Designing a helical minibinder against a bacterial rhodanese domain

A surface of loops, small polar residues and acidic side chains poses a hard chemical problem, because water already satisfies it well and a binder must repay the cost of displacing that water. This site, on a bacterial rhodanese domain-containing protein, was such a surface. All structures and outcomes here were computed, and none was tested experimentally.

Target sequence: MEHISADELHNRVANLSSEDLILDVRSPSEFNEGHIEGAQNTPHEEVTSEVDGLKTYKTVYVHCKMGGRAKMAAEALEGAGLENIVCVSDGGMQRWTDMGWPMVK

Starting binder, 94 residues: SRKEEKLREIREPHKKRFKALVGEEYLEYFEEVYKAISAYYFSDDSEKGKEIYEEVLEKQIEKIAKKVSSKEVRDFSNIMQRAFVMAKLAKESQ

Backbone model:
């Protein structure tokens, strides 16, 4: 599976289409404090319950706070048969916050 | 118009996703929420348009929840929220 940084995700978000999904695998409370607009929240422990829906996208970008949970979630999804994963494994919402990039609540 | 074409480009992938995950027999719920998304897209008052969309979505969720599983309600909600964000981003880029 492809691995990218938070900075690379930021470079891509303006050009994502209806065929793409940003999957935020942090806790609901972390998500509610601030997240990338349009992201779906599914905690990393629960991601395999969403595989059927995730398969309907061309590309699923999996991210978390710093990359660790995103790697775990991406591996679980790949093991469950999802093939269209881009793992944000270097940084995440911590980098997003540090850089002052746009977020919504 | 260019705006109408953009709304169609957003609608079709999400409509296809809805049919696959929730079911074509429930398409009236998708269409009702998408009317609100379209109204938001053409609105001069984006804040008010967003509030109306949120109210319509909540109402359609309540209705469809009586007919489908909790997973299918979640799929419906995720699909419509994604479609709304695509319309919002397109509106802001005008």
């Amino acid at each position: 599976m492809e691995h990218i940084s938070a900075d690379e995700l930021h470079n891509r978000v303006a050009n994502l289409s209806s065929e793409d999904l940003i999957l935020d695998v942090r806790s609901p409370s972390e998500f509610n404090e601030g997240h990338i607009e349009g992201a779906q929240n599914t905690p990393h422990e629960e991601v395999t319950s969403e595989v059927d829906g995730l398969k309907t996208y061309k590309t699923v970008y999996v991210h978390c706070k710093m990359g660790g949970r995103a790697k775990m979630a991406a591996e679980a999804l790949e093991g469950a048969g999802l093939e269209n994963i881009v793992c944000v494994s270097d940084g995440g919402m911590q980098r997003w916050t540090d850089m002052g990039w746009p977020m919504v609540k | 118009s260019r705006k109408e074409e953009k709304l169609r480009e957003i609608r079709e992938p999400h409509k296809k996703r809805f049919k696959a995950l929730v079911g074509e027999e429930y398409l009236e719920y998708f269409e009702e929420v998408y009317k609100a998304i379209s109204a938001y897209y053409f609105s001069d008052d984006s804040e008010k348009g967003k509030e109306i969309y949120e109210e319509v979505l909540e109402k359609q969720i309540e209705k469809i929840a009586k007919k489908v599983s909790s997973k299918e309600v979640r799929d419906f909600s995720n699909i419509m929220q994604r479609a709304f964000v695509m319309a919002k981003l397109a509106k802001e880029s005008q």

At the start, the binder's first helix lay against target S18 and the stretch from D52 to Y57. Its fourth helix ran past target E50, Q40, E37, G38 and the loop around S17. Each round was compared with the baseline, the best design so far.

Round 1. R17V and L21M, in the first helix, were predicted to weaken binding greatly. Binder R17 had hydrogen-bonded to target T56 and the S18 backbone, while L21 had rested on target D52, G53 and T56. The variant could not be placed reliably. Valine cannot make arginine's side-chain bonds, a plausible cause, though methionine may have contributed.

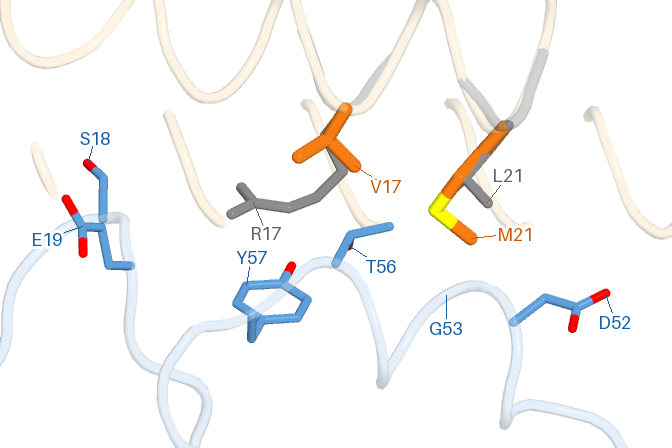
R17V and L21M overlaid on the earlier pose near target S18, G53 and T56, with old side chains gray, new ones orange and target residues blue. Dashes in these pictures mark polar contacts in a single prediction; the text follows the consensus of the predictions, so the two can differ.

Round 2. With R82K and V85Y, in the fourth helix, predicted affinity was much higher. Lysine kept arginine's hydrogen bonds to the target backbone at S17 and D20 and added packing against S18. Tyrosine, like valine, lay on target E37 and G38. Glycine leaves the backbone exposed, and a broad ring may have covered it better. Neither replacement was tested alone, and both entered the baseline.

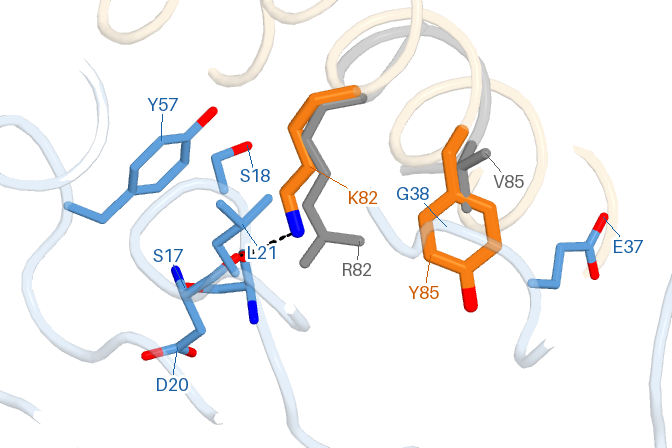
R82K and V85Y with target S17, S18, D20, E37 and G38.

Round 3. S70E and L89R, also in the fourth helix, were predicted to strengthen binding. Position 70 made no lasting target contact before or after. Neither had L89, but arginine reached the backbone of target V13 and L16. Its long side chain is well suited to donating hydrogen bonds to carbonyls near a helix end, making it the likelier contributor. Both replacements were carried forward.

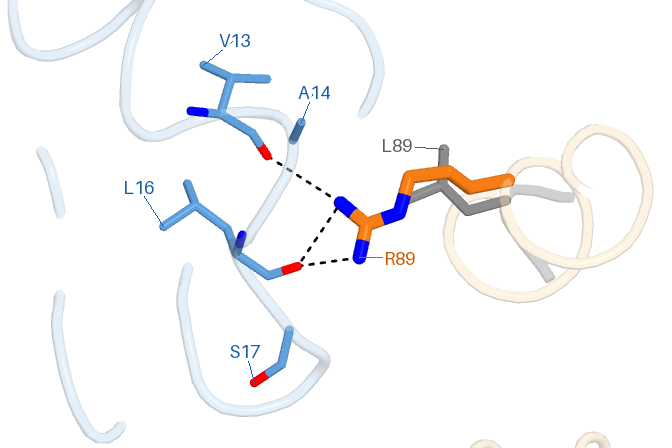
L89R with target V13, A14, L16 and S17.

Round 4. M86Y and R89L scored far below the baseline. Tyrosine kept methionine's packing on target S17 and S18 and bonded to their backbone, but leucine gave up the bonds to V13 and L16. Elsewhere, binder P13 and H14 left target S18, and K82 lost its bond to S17. Binder K71 gained a salt bridge to target D52, although binder D75 also approached that acid. The bulky ring may have shifted the binder.

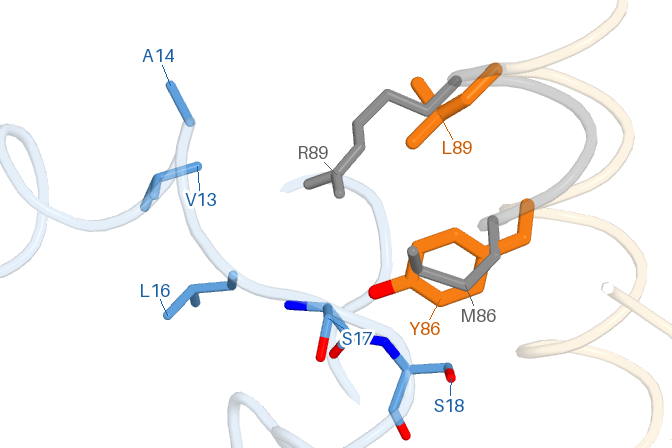
M86Y and R89L with target V13, L16, S17 and S18.

Round 5. Predicted binding was weaker with N78H and K82R in the fourth helix. Histidine packed on target Q40 as asparagine had. Arginine kept the bonds to target S17 and D20 and added one to the G38 backbone, but lost lysine's packing on S18. Extra hydrogen bonding therefore did not guarantee a better design.

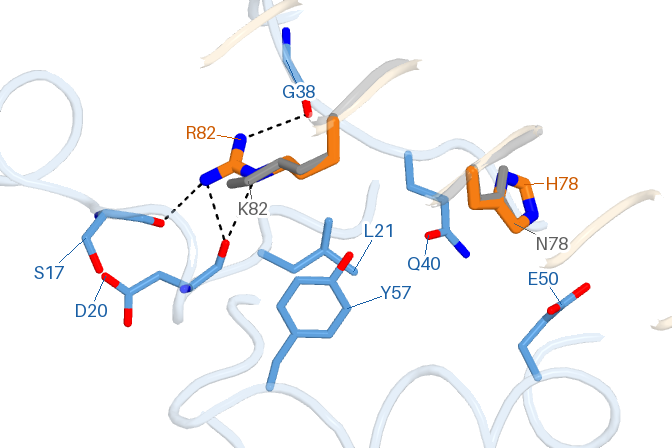
N78H and K82R with target S17, D20, G38 and Q40.

Round 6. K71N and R89Y were expected to hurt considerably, and the variant's position on the target was uncertain. Binder K71 had only grazed target S49 and D52, so losing R89 and its backbone bonds seemed the likelier cause.

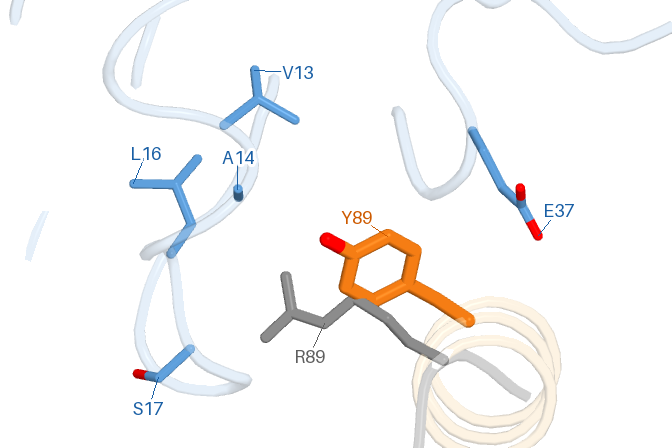
R89Y with target V13, A14, L16 and E37.

Round 7. For N78M and Y85H, predicted affinity was much lower. Methionine still packed on target Q40, and histidine on E37 and G38, so the contacts did not explain the drop. A smaller, more polar ring may have covered that loop less well, or Q40 may have preferred a short amide neighbor.

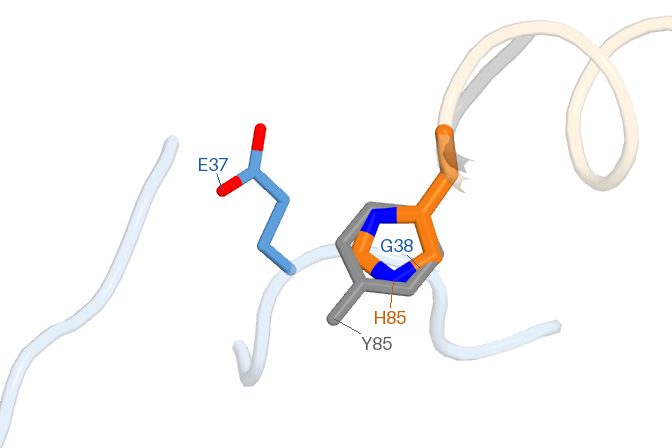
Y85H with target E37 and G38.

Round 8. K82S and K88R, in the fourth helix, were predicted to weaken binding sharply. Arginine preserved the packing and salt bridge that binder K88 had made with target E37. Serine lost lysine's contacts with target S17, S18 and D20 and merely brushed Y57. It was probably too short to reach the loop.

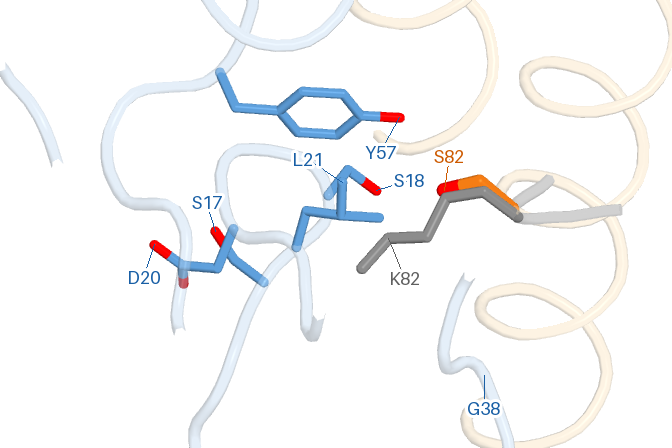
K82S with target S17, S18, D20 and Y57.

Round 9. M86I and R89N scored well below the baseline. Isoleucine still lay against target S17 and S18, whereas asparagine lost arginine's hold on V13 and L16. Polarity without reach seemed insufficient at 89, though branching at 86 may also have been costly.

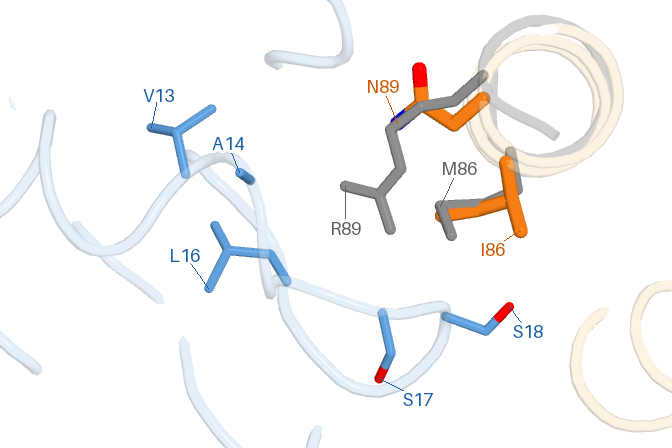
M86I and R89N with target V13, L16, S17 and S18.

Round 10. Predicted binding was far weaker with N78H and K82S. Histidine stayed on target Q40, and serine again lost the bonds to S17 and D20. The same histidine had accompanied arginine in round 5 with a smaller loss, so in that background the longer side chain at 82 was favored.

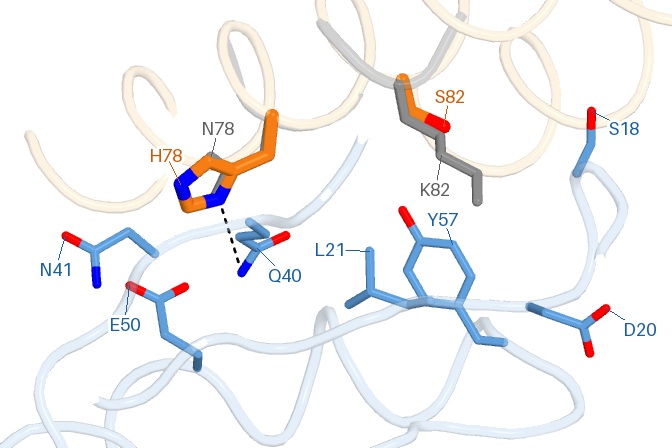
N78H and K82S with target S18, D20, Q40 and Y57.

Round 11. I10L, in the first helix, and R89L were expected to hurt. Either side chain at binder position 10 only skimmed target S18, while leucine at 89 again lost the bonds to V13 and L16. This supported a role for R89, and suggested that M86Y had deepened the larger loss in round 4.

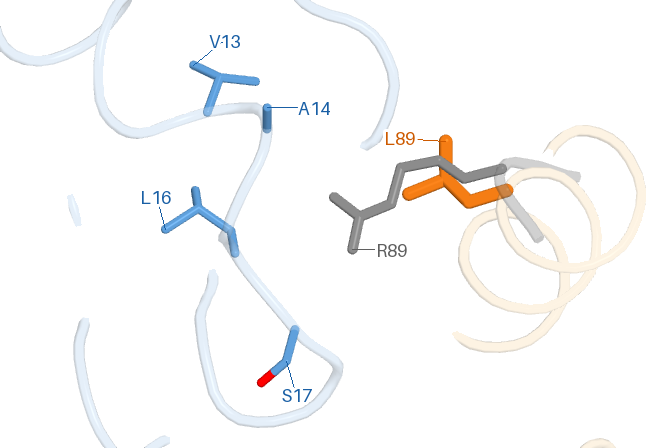
R89L with target V13, A14, L16 and S17.

Round 12. L21Y and K88R gave a much lower predicted affinity, with no dependable binding geometry. Arginine at 88 had retained its salt bridge in round 8, so suspicion fell on tyrosine. It may have been too large for leucine's place against target D52, G53 and T56.

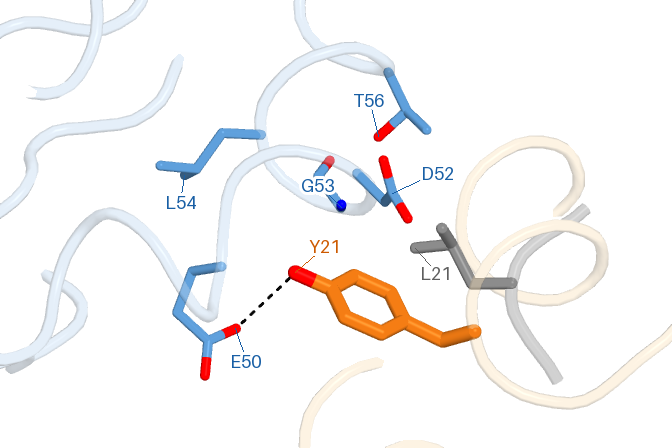
L21Y with target D52, G53 and T56.

Round 13. K71Q and M86H were predicted to weaken binding substantially. Glutamine turned a glancing contact into a hydrogen bond with target E50, histidine packed on S17 and S18, and binder R89 gained a bond to the A14 backbone. As in round 4, however, binder P13 and H14 left target S18 and K82 lost its bond to S17. A ring at 86 had now twice accompanied this rearrangement, suggesting that it crowded the loop.

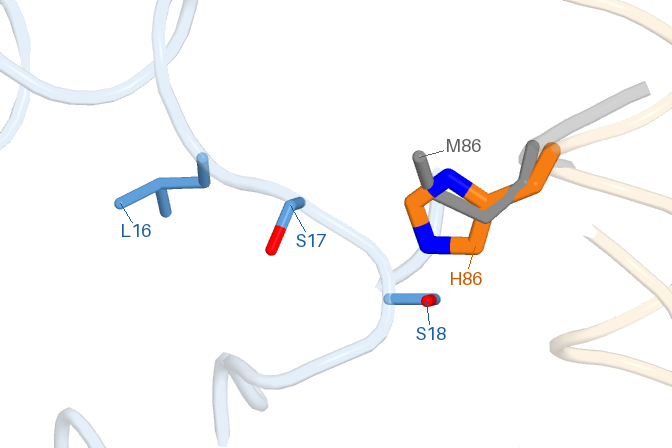
M86H with target L16, S17 and S18.

Round 14. N78Q and Y85R scored far below the baseline, and the complex could not be modelled with confidence. Arginine might have paired with target E37, but the replacements removed the ring lying over G38 and lengthened the amide beside Q40. Either could have been responsible.

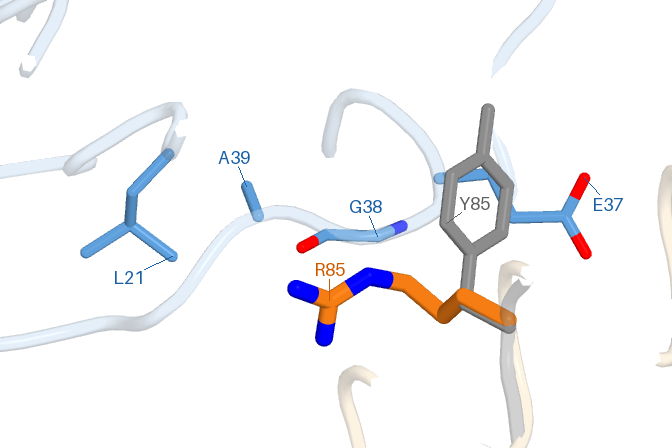
N78Q and Y85R overlaid on the earlier pose, with target E37, G38 and A39.

Round 15. With Y85L and M86H, predicted binding was much weaker and the docking was again unreliable. The pair removed the ring from target E37 and G38 and put one beside S17 and S18, so both replacements may have spoiled the fit.

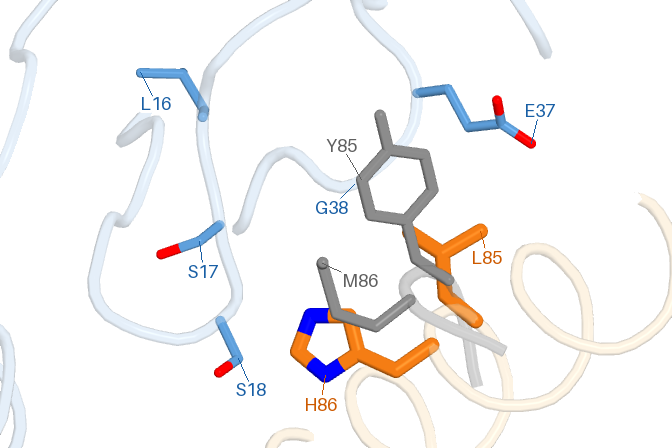
Y85L and M86H with target S17, S18, E37 and G38.

Round 16. K82H and Y85F left predicted affinity essentially unchanged, and the baseline stayed. Phenylalanine packed on target E37 and G38 as tyrosine had, suggesting that the hydroxyl was dispensable. Histidine lost the bond to target S17 but kept the D20 bond and S18 packing, and added packing on Y57. Opposing effects could also have cancelled.

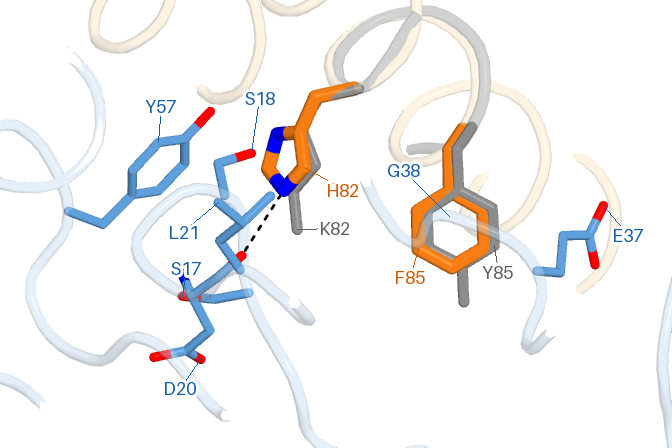
K82H and Y85F with target S18, D20, E37, G38 and Y57.

The best design was the baseline from round 3, carrying S70E, R82K, V85Y and L89R. Its interface was modelled confidently, and its predicted affinity was far above that of the starting binder.

Final sequence: SRKEEKLREIREPHKKRFKALVGEEYLEYFEEVYKAISAYYFSDDSEKGKEIYEEVLEKQIEKIAKKVSEKEVRDFSNIMQKAFYMAKRAKESQ

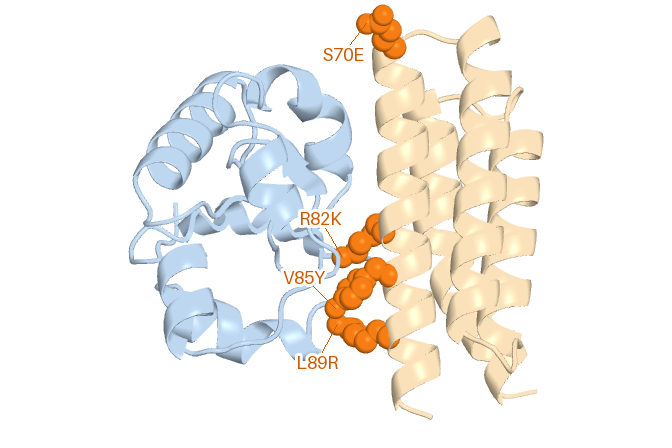
The final complex, with the target pale blue, the binder pale orange and side chains that differ from the start as orange spheres.

Because replacements came in pairs, preferences at single positions remained inferences. The predictions favored side chains able to reach and bond to the target's backbone: arginine at binder 89 for V13 and L16, and lysine at 82 for S17 and D20, with histidine apparently tolerated at 82. They favored a six-membered aromatic ring at 85 over target E37 and G38, and flexible methionine at 86 against S17 and S18. They also supported keeping binder R17 and L21 beside target T56, N78 beside Q40, and K88 paired with E37. The choices to avoid were serine at 82, rings at 21 or 86, and giving up the arginine at 89 or the large ring at 85.